The binder covers a patch on a serine hydrolase family protein from Microbacteriaceae, where an exposed strand runs beside a helix and neighbouring loops. In the starting 63-residue minibinder, the first strand pairs with that target strand, while the first helix leans against the target helix.

Target sequence: MSPRIVVAHGYLASPKKHWFPWLVDQYAPGVVQIPALPNSTRPQPGQWLDTMRDAVGEVNDDTILIGHSLGSITTLRMLAQWPRPWTLRGLILVAGFAQPLPNLPKLDPFTTAPLDVEVILDGARQRHVLGSDNDTTVAPPITAALAQGLEAPLTVIPGGGHFVERQGCRSLPELLPVLDRMLSADLHTGR

Starting binder: MTLRGEIIDADPEAVVAYQEQVAAWFAARGQRVTIVVTVTDRDGRPYDEITLEDGEVTIKELR

A model of the two together, with the target as the first chain:
Amino acid sequence: MSPRIVVAHGYLASPKKHWFPWLVDQYAPGVVQIPALPNSTRPQPGQWLDTMRDAVGEVNDDTILIGHSLGSITTLRMLAQWPRPWTLRGLILVAGFAQPLPNLPKLDPFTTAPLDVEVILDGARQRHVLGSDNDTTVAPPITAALAQGLEAPLTVIPGGGHFVERQGCRSLPELLPVLDRMLSADLHTGR
Amino acid sequence: MTLRGEIIDADPEAVVAYQEQVAAWFAARGQRVTIVVTVTDRDGRPYDEITLEDGEVTIKELR
């Protein structure tokens, strides 16, 4: 299997922030791709969707998608709009949300349209959500609600904050067991 | 409604604090939740299951 991992970064971020370089270093060159999503300080949903769609190029059983924060809902919307049928090896959402954040109303355009969750459940059968107990950007219950709505296992990392480098997050080793499981799974019967 | 998750290597009071934060958020929205958390060590092995249901905490040792 020739895995591909594509990471959608979040608000105010870029491909070289936080734990992203660490993740790149865990795999052979070219396995992890992190597209630079445009205008991350004034993000626009359509521009983020277009960039992510173009970078991903194909949704298939060799692809794992990882969304961080605002990149989570961007990844979900991209998948919901992807021409059916498709299958995805794995979907991982780190500090994700799919509802407006009261503390960041400028991001509301990313979350106000309905999301067809059943499309996600049908095509992305391996799903996992990571969060922390002390995220002050995306309140932990919001990430828990995302996991519940996606019928996805939730892993809570004590002290993880928002998984950003200014809070000390330059690696995310808790991703590795999840990625290992997703890469080794037999998906032809995977319910 | 029951929410299930795992938390990595946390003391029971930290798990309950998380569970209470989540339960309060849903309660403010008119929703009643039971929260079941499996506590795992850094090797992925579960060792406690802590349940918050209607304000009551139950701890079940798994090993």

All structures and binding effects here are computed, and none is a laboratory measurement. Each design is compared with the parent sequence, meaning the best binder up to that point.

## Design 1: A10L and R42Y

Were the binder to take on A10L and R42Y, the predicted result would be a large loss of binding. Both positions lie in loops, where Ala10 grazes the target's Pro158 and Arg42 forms a salt bridge with its Glu174. The variant cannot be placed reliably on the target. Tyrosine lacks the charge for that bridge, but the bulkier Leu10 could also be responsible.

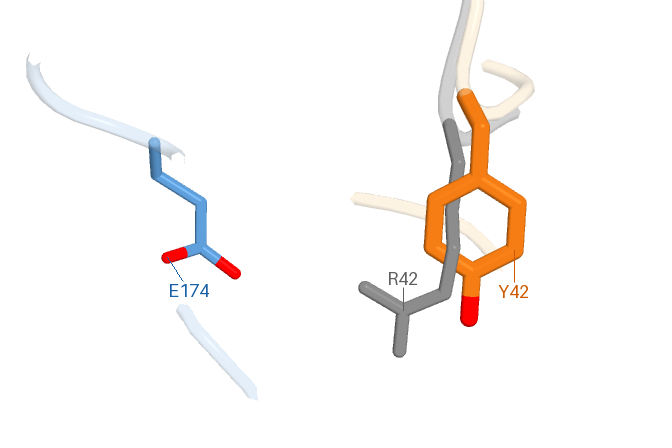
R42Y laid onto the parent's pose near target Glu174, with the old side chain gray, the new one orange and target residues blue. The close-ups each come from a single predicted structure, whose polar contacts are dashed; the discussion ignores those that don't recur across predictions.

## Design 2: I7F and Q21H

Carrying I7F and Q21H, the modelled complex appears about as stable as with the parent sequence. On the binder's strand, Phe7 takes over isoleucine's contacts with target Val156 and Pro158. On its helix, His21 meets target Pro140 and Pro141 as glutamine does. Some contacts elsewhere disappear, including the backbone hydrogen bond from Ile8 to target Val156. Neither mutation is kept.

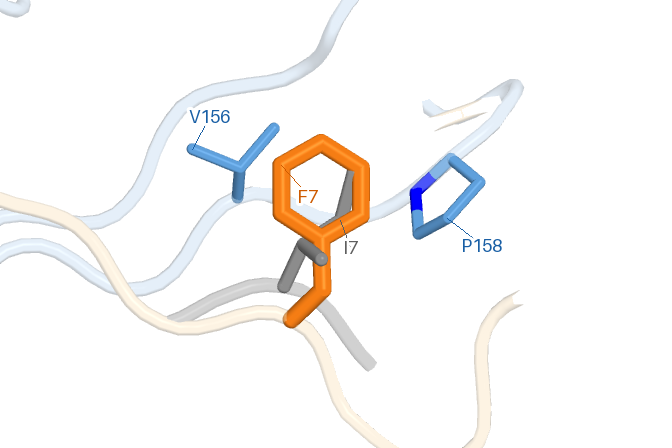
I7F beside target Val156 and Pro158.

## Design 3: I7F and F26Y

If I7F and F26Y are applied, binding is predicted to go up. Phe7 again rests against target Val156 and Pro158. Helix position 26 shifts from target Ala145 to Pro141, whose backbone accepts a hydrogen bond from the tyrosine. Elsewhere, Leu3 reaches target Ala144 and Gln21 bonds to the backbone of target Asp133, although the strand pairing loosens at Ile8. The new hydroxyl may help, but neither mutation is tested alone. Both enter the parent sequence.

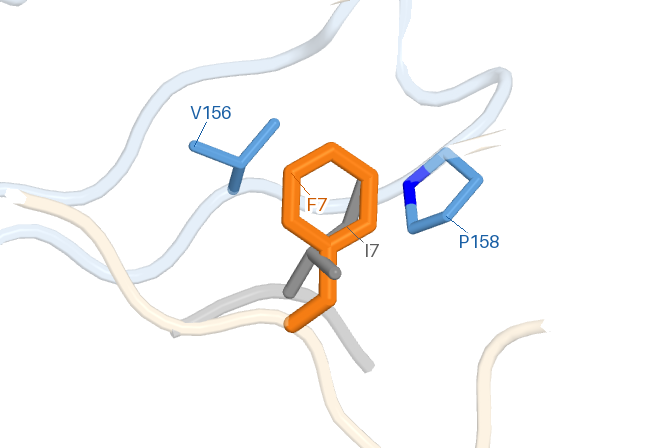
I7F with target Val156 and Pro158.

## Design 4: G5S and F7L

With G5S and F7L, the expected result is a severe loss of binding. In the parent's strand, Gly5 only brushes target Leu154, while Phe7 covers target Val156 and Pro158. No dependable bound arrangement emerges for the variant. A hydroxyl beside a greasy surface could be costly, as could losing the aromatic ring.

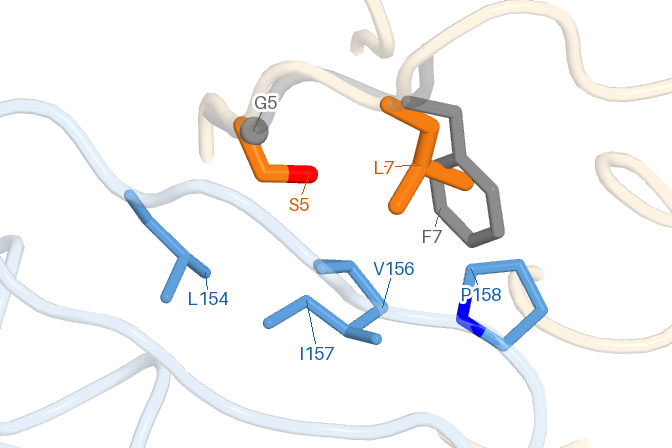
G5S and F7L overlaid on the parent's pose, with target Leu154, Val156 and Pro158.

## Design 5: G5E and F7L

Carrying G5E and F7L, the complex is predicted to be far less stable than the parent's. The same strand positions change, and again the binder's placement is uncertain. Burying a charge near target Leu154 would be unfavorable, but this design shares F7L with the previous one, so leucine could account for both results.

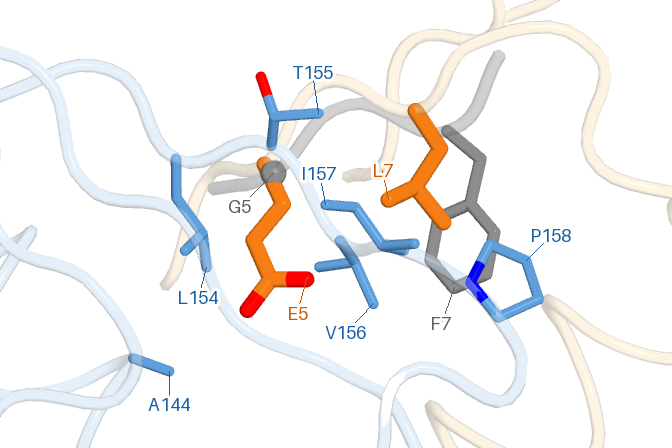
G5E and F7L overlaid on the parent's pose, with target Ala144 and Leu154 through Pro158.

## Design 6: F7H and I8T

If F7H and I8T are introduced, predicted binding drops sharply. Both make the strand more polar, where Phe7 lies against target Val156 and Pro158 and Ile8 lightly meets target Thr155. Lost hydrophobic contact is a reasonable guess, though there is no trustworthy pose and the mutations' effects cannot be separated.

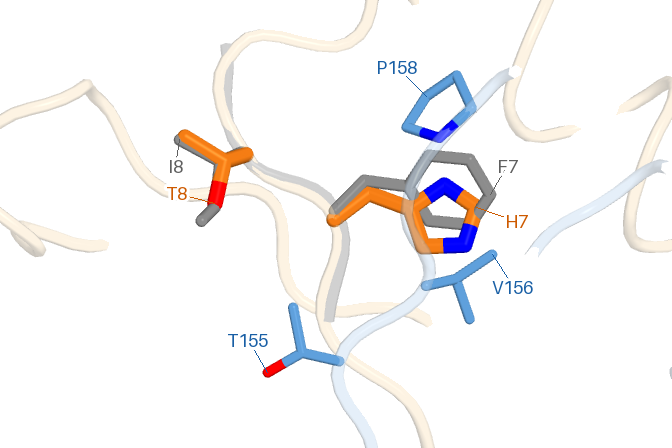
F7H and I8T overlaid on the parent's pose, with target Thr155, Val156 and Pro158.

## Design 7: G5V

Were the binder to take on G5V, the result would be an improvement in predicted binding. Glycine hardly reaches target Leu154, whereas valine nestles against both Leu154 and Val156. Valine also suits strands, so it probably steadies the backbone while filling hydrophobic space.

Glu6 and Ile8 regain contact with target Thr155, and Phe7 reaches target Asp133. The gain comes despite losing the Leu3 contact and the Gln21 and Tyr26 hydrogen bonds acquired in design 3. G5V joins the parent sequence.

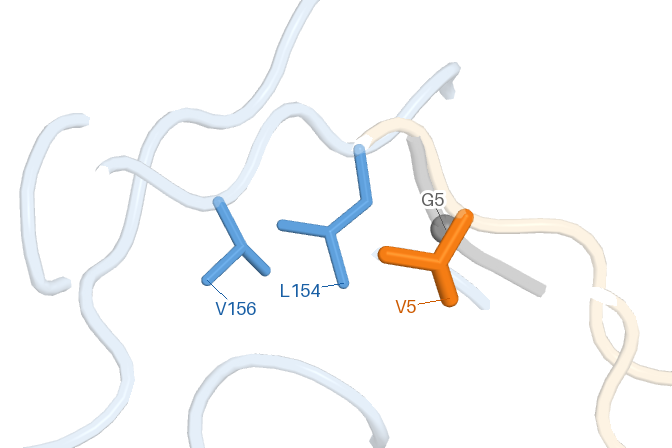
G5V beside target Leu154 and Val156.

## Design 8: R4F and P12S

With R4F and P12S, the modelled complex looks about as stable as the parent's. Neither strand position 4 nor helix position 12 makes lasting contact with the target before or after, which likely explains why such different side chains are tolerated. The parent sequence stays.

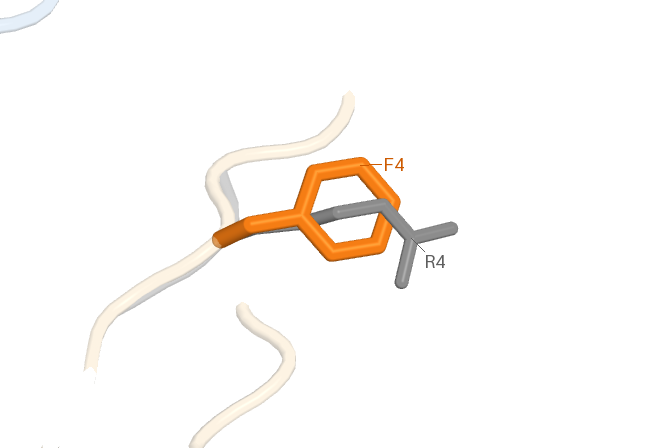
R4F, with no target residue near enough to draw.

## Design 9: Q21H

If Q21H is applied alone, binding is expected to stay roughly flat. Gln21 touches target Pro141 from the binder's helix, and histidine touches Pro140 as well. The added contact brings no evident benefit, so glutamine remains.

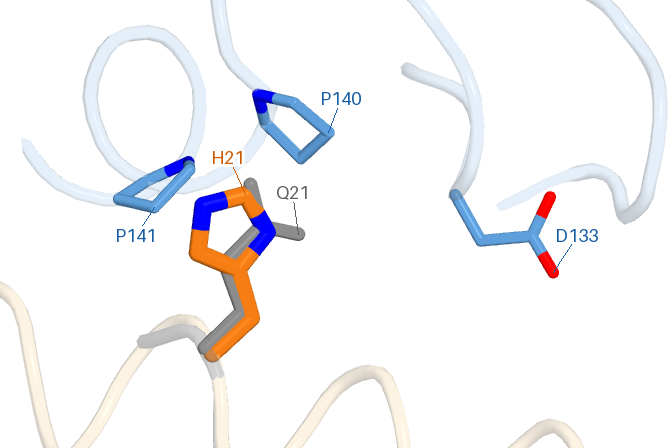
Q21H with target Asp133, Pro140 and Pro141.

## Design 10: I8Q

Giving the binder I8Q results in a large predicted loss of binding. Like isoleucine, glutamine contacts target Thr155 and Glu174 and keeps the strand's backbone hydrogen bond to target Val156. However, Arg42 loses its salt bridge to Glu174, while Gln21 picks up target Pro140. The polar amide may disturb the charge pair, or simply fill this spot less well than a branched hydrocarbon.

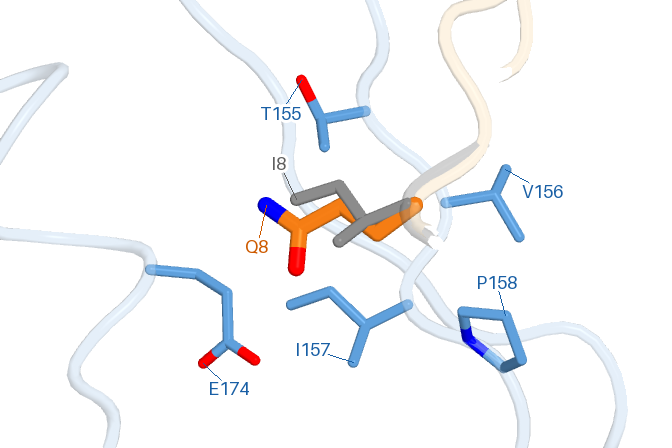
I8Q with target Thr155 through Pro158 and Glu174.

## Design 11: W25R

Carrying W25R, the computed complex appears much less stable than the parent's. From the binder's helix, Trp25 spreads over target Pro141, Ile142 and Ala145, while the arginine variant finds no convincing fit. A flexible, charged side chain is probably a poor substitute for a broad ring on this nonpolar surface.

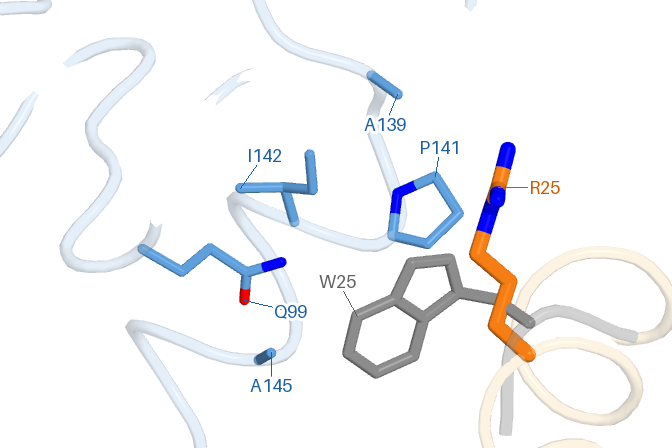
W25R overlaid on the parent's pose, with target Gln99, Pro141, Ile142 and Ala145.

## Design 12: M1Q and F7Y

If M1Q and F7Y are applied, predicted binding falls steeply. In the parent's strand, Met1 lies against target Gln148, and Phe7 against target Asp133 and Val156. The variant's position is unresolved. The added hydroxyl may lack room or a partner, but replacing methionine could matter too.

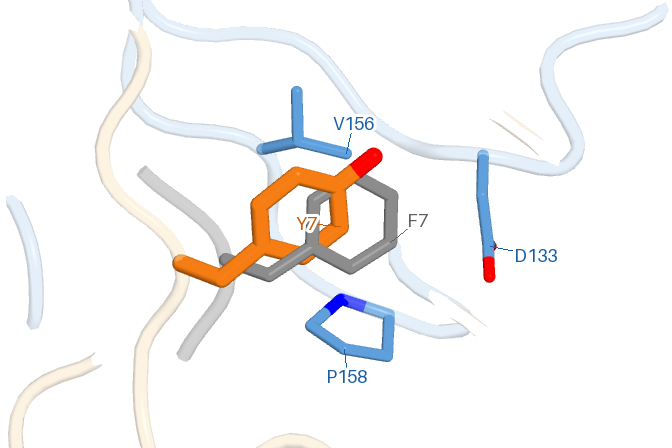
F7Y with target Asp133, Val156 and Pro158.

## Design 13: Y18H

Were the binder to adopt Y18H, a major loss of binding would be expected. Tyr18 reaches from the helix to target Asp133, Pro140 and Val156, and histidine no longer meets Val156. Phe7 also loses target Asp133 and Gln21 loses target Pro141, although Tyr26 gains a hydrogen bond to the backbone of target Ala145. The smaller ring seems too short to span the site.

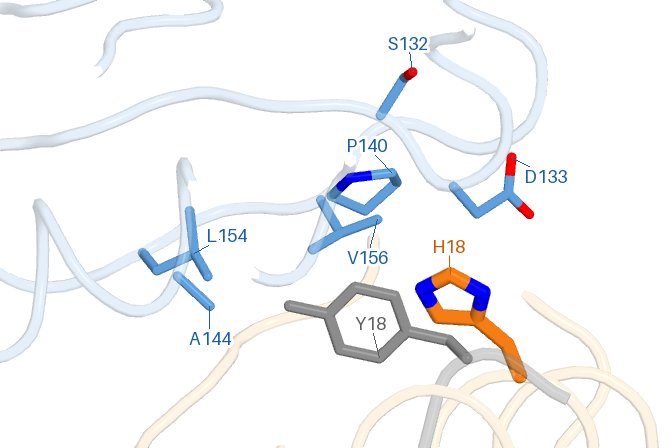
Y18H with target residues including Asp133, Pro140 and Val156.

## Design 14: V5Q

With V5Q, the modelled complex appears far less stable than the parent's. Valine sits against target Leu154 and Val156, and with glutamine no reliable binding mode is found. Together with G5V, this suggests that the strand position needs a compact, nonpolar side chain. The serine and glutamate variants agree, although both also carry F7L.

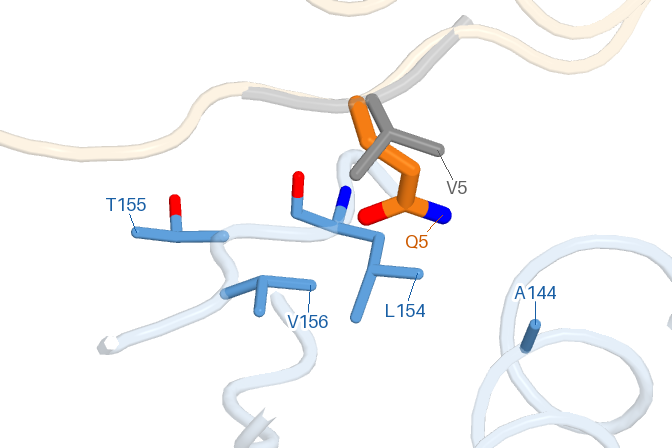
V5Q overlaid on the parent's pose, with target Ala144, Leu154, Thr155 and Val156.

## Design 15: P12S and Q21H

If P12S and Q21H are combined in the helix, binding is predicted to go down. Position 12 still has no persistent target contact, and His21 again adds target Pro140 to Pro141. Each mutation appears earlier in a design with little effect, and the contacts do not explain this decline.

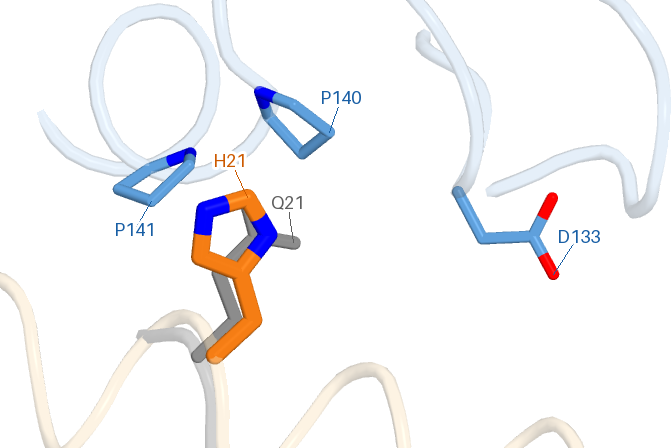
Q21H beside target Asp133, Pro140 and Pro141.

## What this target wants

The best overall is design 7, which carries G5V, I7F and F26Y and is predicted to bind far better than the start, with a confidently modelled interface.

Final binder: MTLRVEFIDADPEAVVAYQEQVAAWYAARGQRVTIVVTVTDRDGRPYDEITLEDGEVTIKELR

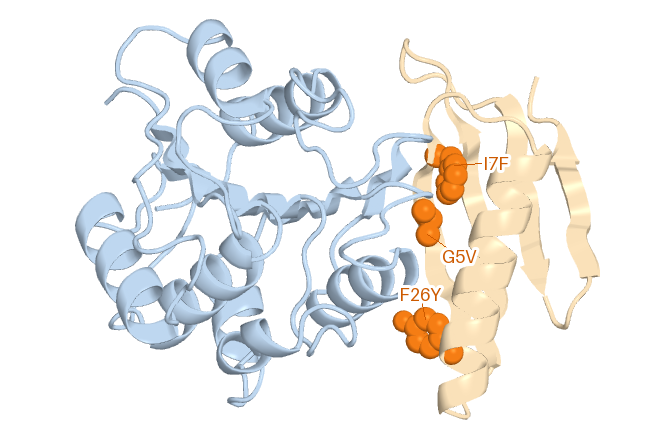
The final complex, with the target pale blue, the binder pale orange and the side chains from G5V, I7F and F26Y as orange spheres.

The predictions favor a binder strand that pairs with target Leu154 and Val156 through the backbones of Glu6 and Ile8. Its key side chains are hydrophobic: compact valine at 5, phenylalanine at 7 and branched isoleucine at 8. On the binder's helix they favor large aromatics, with Tyr18 spanning target Asp133 to Val156 and Trp25 covering target Pro141, Ile142 and Ala145. Tyr26 and the Arg42 salt bridge to target Glu174 look worth keeping, although positions 7, 26 and 42 are never changed alone.

The predictions argue against polar replacements at binder positions 5 and 8, a smaller ring at 18 and a charged side chain at 25. Position 21 accepts glutamine or histidine, though histidine fares worse alongside P12S.